Biochemist: The target is a DUF2505 domain-containing protein from Nocardiaceae: MPRKFDHTVPSTLSAAQVHAALTTEGYWQARLDAIGGPKATLDEVVVQGDTPDTRTVRAAMTQAIAEEFLPSALTSIRSGDLVIRRVESWGSLDAQGSAGRFEAKVEGAPATITGTLTLRSTGSGCTMTATGAAEVKVPLIGGKIESAVIEHILALIDAEQEFTDTWAPEHT

The starting minibinder is: MRYRIEEDEEDEEGLSPGLRRILRLLRFIQREARRIYEENGYRYAAEEQAFILLAFVLKEAARHA

Predicted starting complex, target first:
């Protein structure tokens, strides 16, 4: 059974400022350069819409591990491509904020992470809420792996918002 | 609730050698991610490495499922 999570990160940026960053040229590449590792690639970014209330974005990314980062203790394990494919999308901006979706899949593994994103205006900024689930179909220990995956997903969400908070004022 | 207690206290009991190795690998990866961050001061890079290494654990688990 999938393990669910619900995580909220506050920001002093307005929802409009965060949405503008997500739809600004170079944002996804800069985010990936900062936290995606040396083998990460930005596969696709599609921005549509002429104004914030129609503007949407979809970004697709591939992340692979550089072999020099594998600890020596792992050299006895059969090598293969360690590839994660990620997609993130965001709808248009309205008075309340915006809504998005995310998905991550590990190639060749029984693991799927999916969920929704909510950017919501507050009086002093906004909040970003990720609501989703991780499912790891491994007998007996799948739940333990799911818990570990979620722990790192939450840390990644925090890091991505920290990146946005720093990047957006200088580029939008 | 019962799920949390069982997984914390007796994680390796009753597991096959393959699953036990995978669980030990998971624990190792989590520890290494913290060490890499502490040594390098690049929090984002350390967290990304932990996620990629976790993907490796999941691929190994798929081979044993």
């Amino acid at each position: 059974m999938p393990r669910k999570f619900d995580h909220t990160v506050p920001s002093t940026l307005s929802a409009a400022q965060v949405h503008a960053a997500l739809t600004t040229e170079g944002y996804w590449q800069a985010r990936l350069d900062a936290i995606g590792g040396p083998k990460a690639t930005l596969d696709e970014v599609v921005v549509q819409g002429d104004t914030p209330d129609t503007r949407t974005v979809r970004a697709a990314m591939t992340q692979a591990i550089a072999e020099e980062f594998l600890p020596s203790a792992l050299t006895s394990i059969r090598s293969g491509d360690l590839v994660i494919r990620r997609v993130e999308s965001w709808g248009s901006l309205d008075a309340q904020g915006s809504a998005g979706r995310f998905e991550a899949k590990v190639e060749g593994a029984p693991a799927t992470i999916t969920g929704t994103l909510t950017l919501r205006s507050t009086g002093s900024g906004c909040t970003m809420t990720a609501t989703g689930a991780a499912e790891v179909k491994v007998p007996l220990i799948g739940g333990k792996i799911e818990s570990a995956v979620i722990e790192h997903i939450l840390a990644l969400i925090d890091a991505e918002q920290e990146f946005t908070d720093t990047w957006a004022p200088e580029h939008t | 609730m019962r799920y949390r207690i069982e997984e914390d206290e007796e994680d390796e009991e009753g597991l096959s050698p393959g699953l036990r190795r995978i669980l030990r690998l998971l624990r190792f990866i989590q520890r290494e991610a913290r060490r890499i961050y502490e040594e390098n001061g690049y929090r984002y890079a350390a967290e990304e490495q932990a996620f990629i290494l976790l993907a490796f654990v999941l691929k190994e688990a798929a081979r044993h499922a």

Structural biologist: All structures and outcomes here are computed, not measured.

Biochemist: Binder A55, in helix 3, sits against target I84 and V106. Does A55W weaken predicted binding?

Structural biologist: Yes, it does. No reliable pose emerges, probably because tryptophan overfills a space suited to alanine.

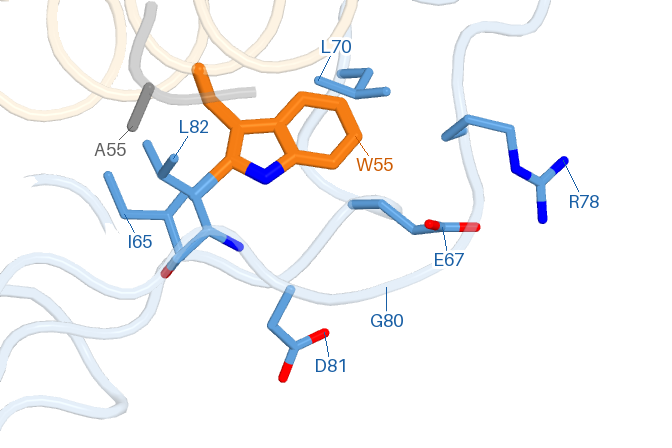
A55W near target I65, L70 and L82, with the old side chain gray, the new one orange and target residues blue. These views use one predicted model apiece and draw its polar contacts as dashes; the text follows the consensus of the predictions, so the two can differ.

Biochemist: Binder L19 touches target L140 and I141, Q30 grazes A148, E151 and H152, and K59 hydrogen-bonds to D81's backbone. Rate L19F/Q30M/K59Y: helps, hurts, or neutral?

Structural biologist: Hurts, by prediction, and the placement becomes uncertain. The rings may fit poorly, but no single mutation can be blamed.

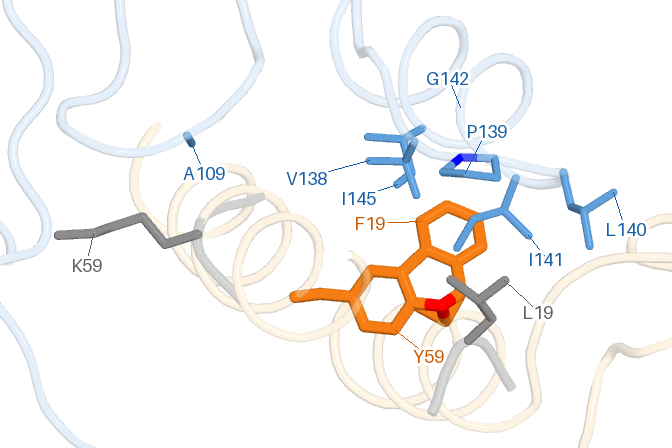
L19F and K59Y overlaid on the earlier pose, with target A109, L140 and I141.

Biochemist: Binder R43 brushes target D158, A159 and E162, E48 meets G36, and F51 meets I84. How does R43S/E48N/F51M stack up against the baseline?

Structural biologist: Ahead in predicted binding, so it becomes the baseline. S43 has no lasting contact, N48 skims target G37 and Q63, and M51 reaches Q63, I84 and H152. Flexible methionine may fit better than a rigid ring, though the three mutations share the credit.

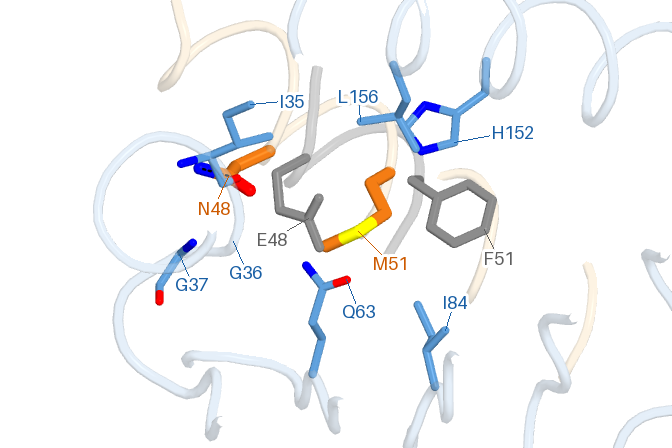
F51M and E48N with target G37, Q63, I84 and H152.

Biochemist: Binder Y44 rests on target A34 and I35. Does Y44K make it bind better?

Structural biologist: No, it is predicted to bind worse, with no dependable pose. Lysine probably cannot cover that nonpolar patch as a ring does.

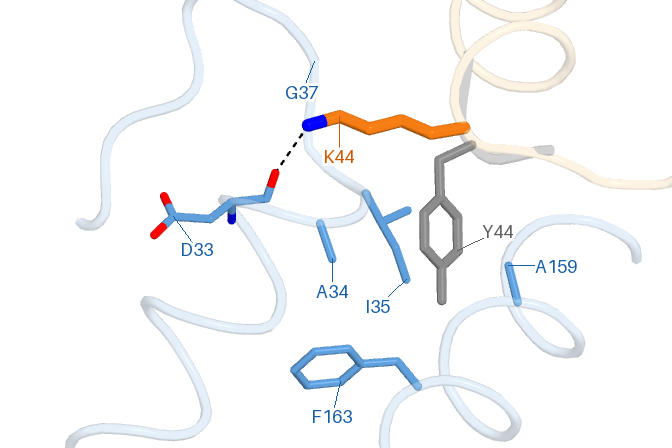
Y44K with target A34, I35 and A159.

Biochemist: Binder A55 and K59 now contact target L82, and F56 contacts L74 and I77. Does A55E/F56H/K59S weaken binding?

Structural biologist: Yes, severely in the model, which finds no convincing arrangement. Polar groups against these hydrophobic residues likely give up water without finding partners.

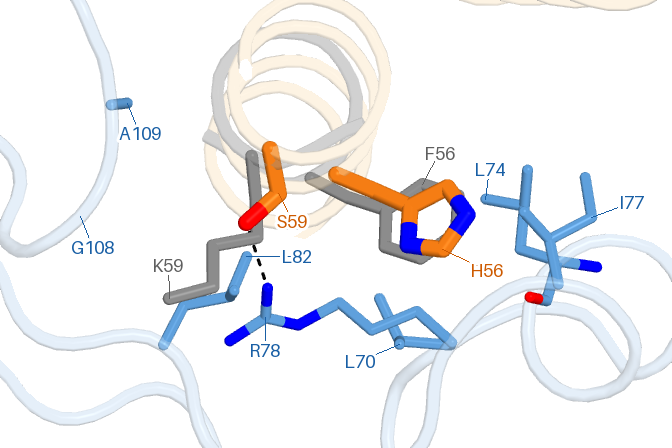
F56H and K59S with target L74, I77 and L82.

Biochemist: Binder R4 makes a backbone hydrogen bond to target E151, and L58 nestles against A111, V136 and V149. R4I/L58E: helps, hurts, or neutral?

Structural biologist: Hurts badly, as computed, leaving the pose unresolved. Burying glutamate in a greasy pocket is the likely cost, though R4I is not separated from it.

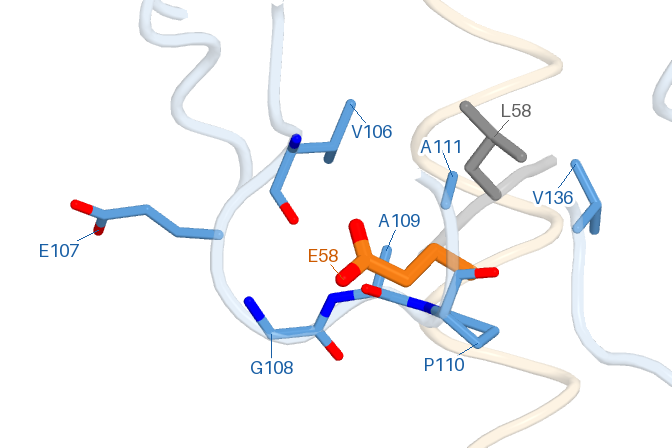
L58E overlaid on the earlier pose, with target V106, A111 and V136.

Biochemist: Binder K59 leans on target L82. How does K59L alone compare with the baseline?

Structural biologist: Behind it in predicted binding. Leucine contacts target L74 instead. Lysine's long stem and charged tip may better suit this spot, where a hydrophobic surface meets exposed backbone.

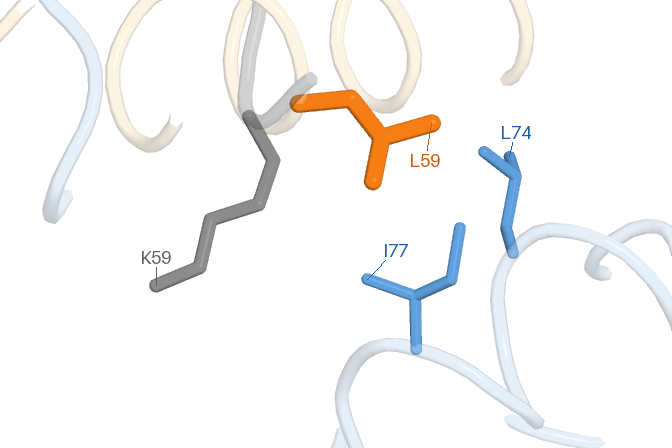
K59L with target L74 and I77, the old binder overlaid on the new pose.

Biochemist: Binder Y3, in helix 1, has a backbone hydrogen bond to target E151, and L53 touches P71. Does Y3F/L53M improve binding?

Structural biologist: Yes, predicted binding goes up, and both carry forward. F3 keeps the bond and lies against target E151 and H152, while M53 stays on P71. Binder L25 and L26 gain contacts and Q30 bonds to E151, so helix 2 may sit more snugly. Neither mutation is isolated.

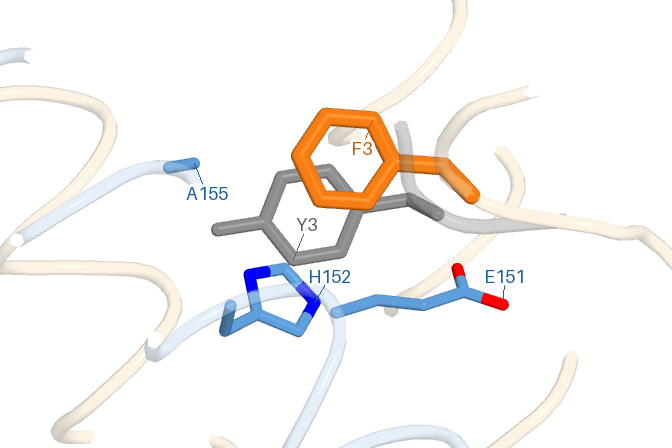
Y3F with target E151, H152 and A155.

Biochemist: Binder L19, in helix 2, lies on target I141. Does L19Q weaken binding?

Structural biologist: Yes, the prediction worsens. Glutamine keeps that contact and hydrogen-bonds to target P139's backbone, but an exposed bond probably cannot repay the loss of leucine's hydrophobic surface.

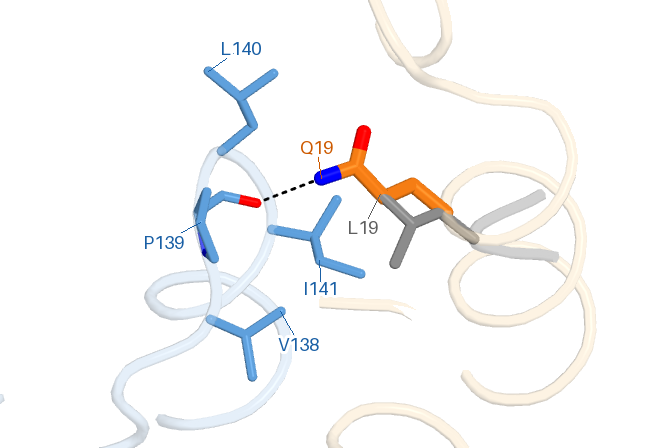
L19Q with target P139, L140 and I141.

Biochemist: Binder I52 contacts target I65. Rate I52F: helps, hurts, or neutral?

Structural biologist: Helps, by prediction, giving a new baseline. The ring spans target Q63, A64, I65, L82 and I84, apparently filling space isoleucine leaves empty. Binder M51 also picks up I84, and E60 bonds to S79.

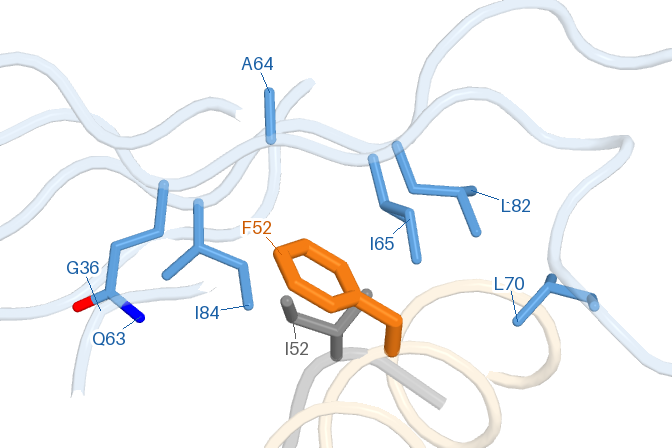
I52F with target Q63, I65, L82 and I84.

Biochemist: Binder I29 touches target L74, N48 hydrogen-bonds to I35's backbone, and F56 sits among L70, L74 and L82. How does I29L/N48V/F56Y stack up?

Structural biologist: Far behind the baseline in the model. L29 still meets target L74, and Y56 adds hydrogen bonds to the L74 and I77 backbones. V48 touches G37 but cannot make asparagine's bond. That loss could matter, as could burying a hydroxyl, but the causes are entangled.

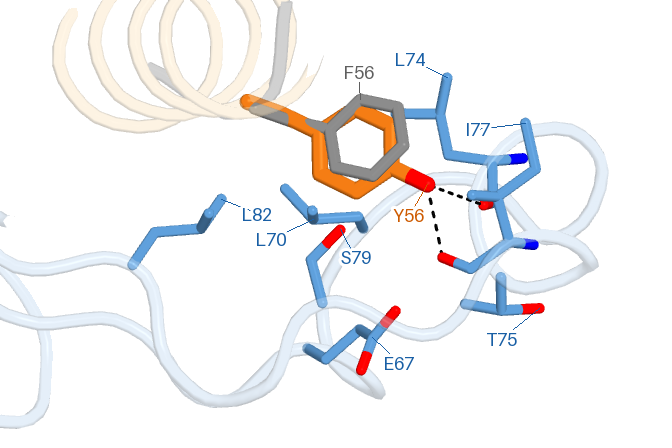
F56Y with target L70, L74, I77 and L82.

Biochemist: Binder L25 grazes target L74, F28 covers P71, A73 and L74, and A55 faces I84 and V106. Does L25Q/F28L/A55E make it bind better?

Structural biologist: No, predicted binding is much worse, with no trustworthy placement. Charge at binder position 55 is again suspect, although helix 2 also loses hydrophobic surface.

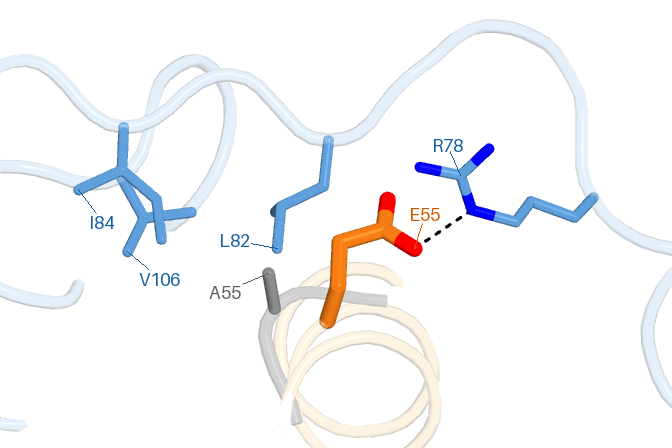
A55E with target L82, I84 and V106.

Biochemist: Binder Q49 skims target F69 and P71, while L54 abuts A148 and V149. Does Q49S/L54F weaken binding?

Structural biologist: Yes, sharply, as modelled. S49 has no stable partner. F54 adds target H152, but binder N48 and E60 lose their hydrogen bonds and F56 leaves L70. The larger ring may push helix 3 out of position, though Q49S could contribute.

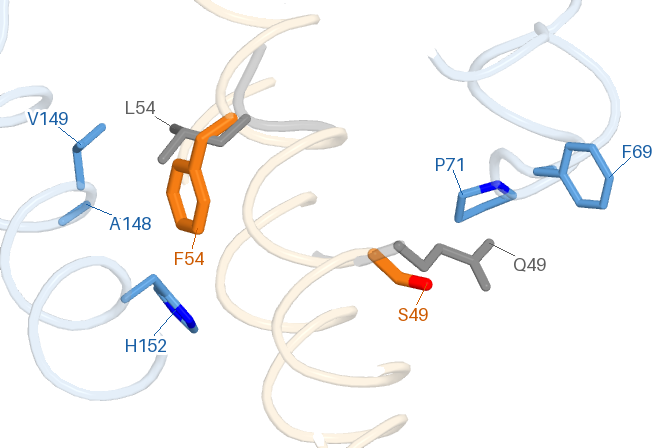
L54F and Q49S with target F69, P71, A148, V149 and H152.

Biochemist: Binder E47, early in helix 3, touches target A155. Rate E47L: helps, hurts, or neutral?

Structural biologist: Helps predicted binding, so it joins the baseline. Leucine contacts both target H152 and A155, and binder Y42 settles onto A155 too. This face of the target helix seems to prefer a hydrocarbon to a carboxylate.

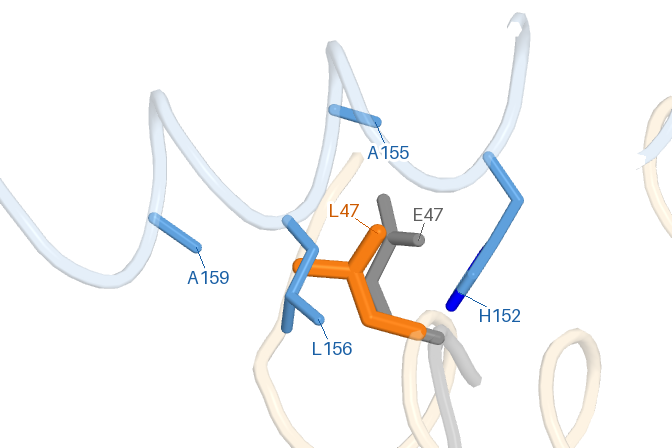
E47L with target H152, A155 and L156.

Biochemist: Binder I29 rests on target L74. How does I29L on its own compare with the baseline?

Structural biologist: Far behind it, computationally. Leucine no longer holds target L74, binder N48 loses its bond to I35, and F52 slips off L82. Isoleucine's branching may help position the helices. Yet the earlier L29 variant keeps L74 and also fares badly, so that contact is not a full explanation.

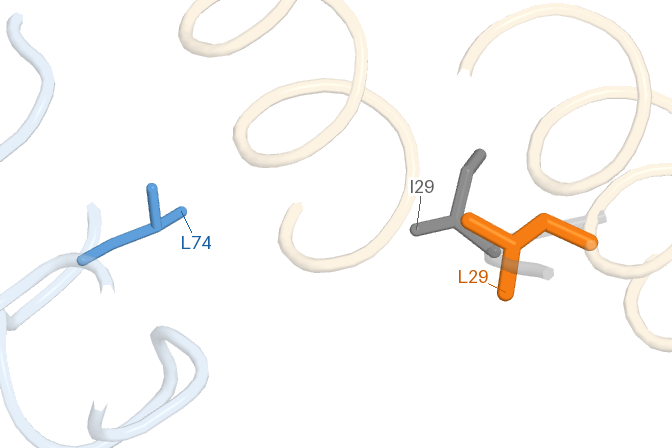
I29L with target L74.

Biochemist: Binder L47 contacts target H152 and A155. K59 touches L82 and bonds to the S79 and D81 backbones, while A62 brushes G108, A109 and P110. Does L47Y/K59F/A62I improve binding?

Structural biologist: No, it is predicted to bind far worse. Y47 finds no consistent contact. F59 meets target R78, L82 and A109 without lysine's bonds, and I62 meets A109 and P110. The binder shifts, pulling its F28 off A73 and L74, perhaps because of the combined bulk.

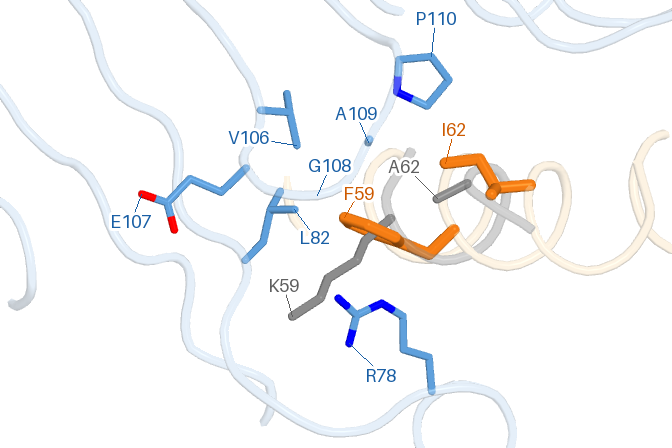
K59F and A62I with target R78, L82, A109 and P110.

Biochemist: Binder F52 spans target Q63, A64, I65, L82 and I84. Does F52Q weaken binding?

Structural biologist: Yes, the predicted loss is large. Glutamine reaches only target I65 and F69, and binder A55 moves from I84 and V106 to L82. The ring likely anchors this stretch of helix 3.

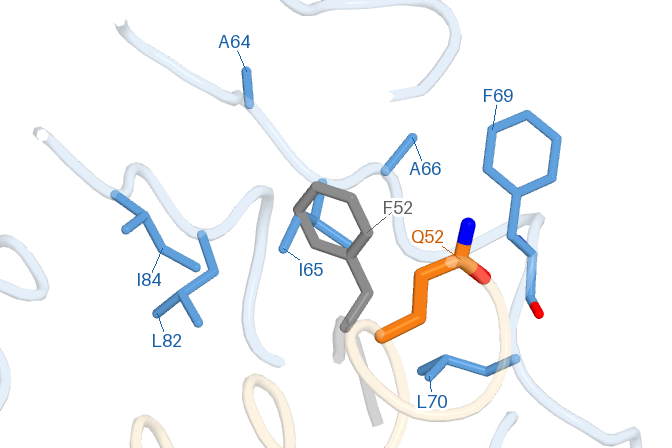
F52Q with target I65, F69, L82 and I84.

Biochemist: Which candidate is best overall?

Structural biologist: The one carrying Y3F/R43S/E47L/E48N/F51M/I52F/L53M, with a confidently modelled interface and predicted binding far better than the start: MRFRIEEDEEDEEGLSPGLRRILRLLRFIQREARRIYEENGYSYAALNQAMFMLAFVLKEAARHA

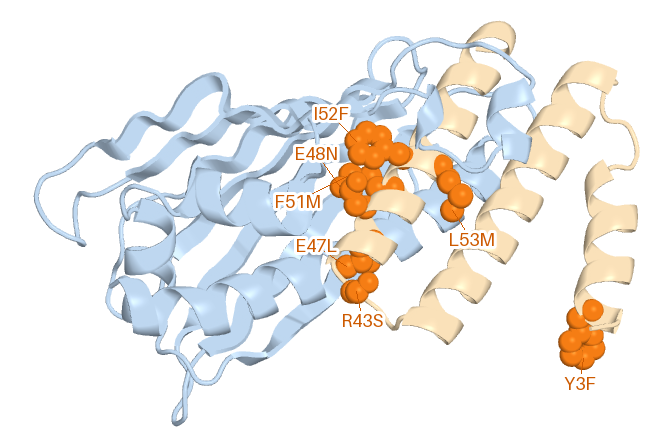
The final complex, with the target pale blue, the binder pale orange and mutated side chains as orange spheres.

Biochemist: What does this target want from a binder?

Structural biologist: The predictions favor a closely fitted, mostly hydrophobic helix 3. Single mutations support an aromatic ring at binder position 52 against target I65, L82 and I84, tyrosine at 44 over A34 and I35, leucine at 47 beside H152 and A155, and small alanine at 55. Binder M51, L54, F56 and L58 complete that face, though they are changed only in combinations.

In helix 2, the predictions favor leucine at 19 against target I141 and isoleucine at 29 against L74. The retained polar groups have partners: binder N48 and K59 bond to target backbone, and D11 forms a salt bridge with K144.

They argue against charged or polar replacements on the hydrophobic face, extra bulk at 55 and possibly 54, and trading away lysine at 59. A new hydrogen bond does not appear to make up for poorer packing.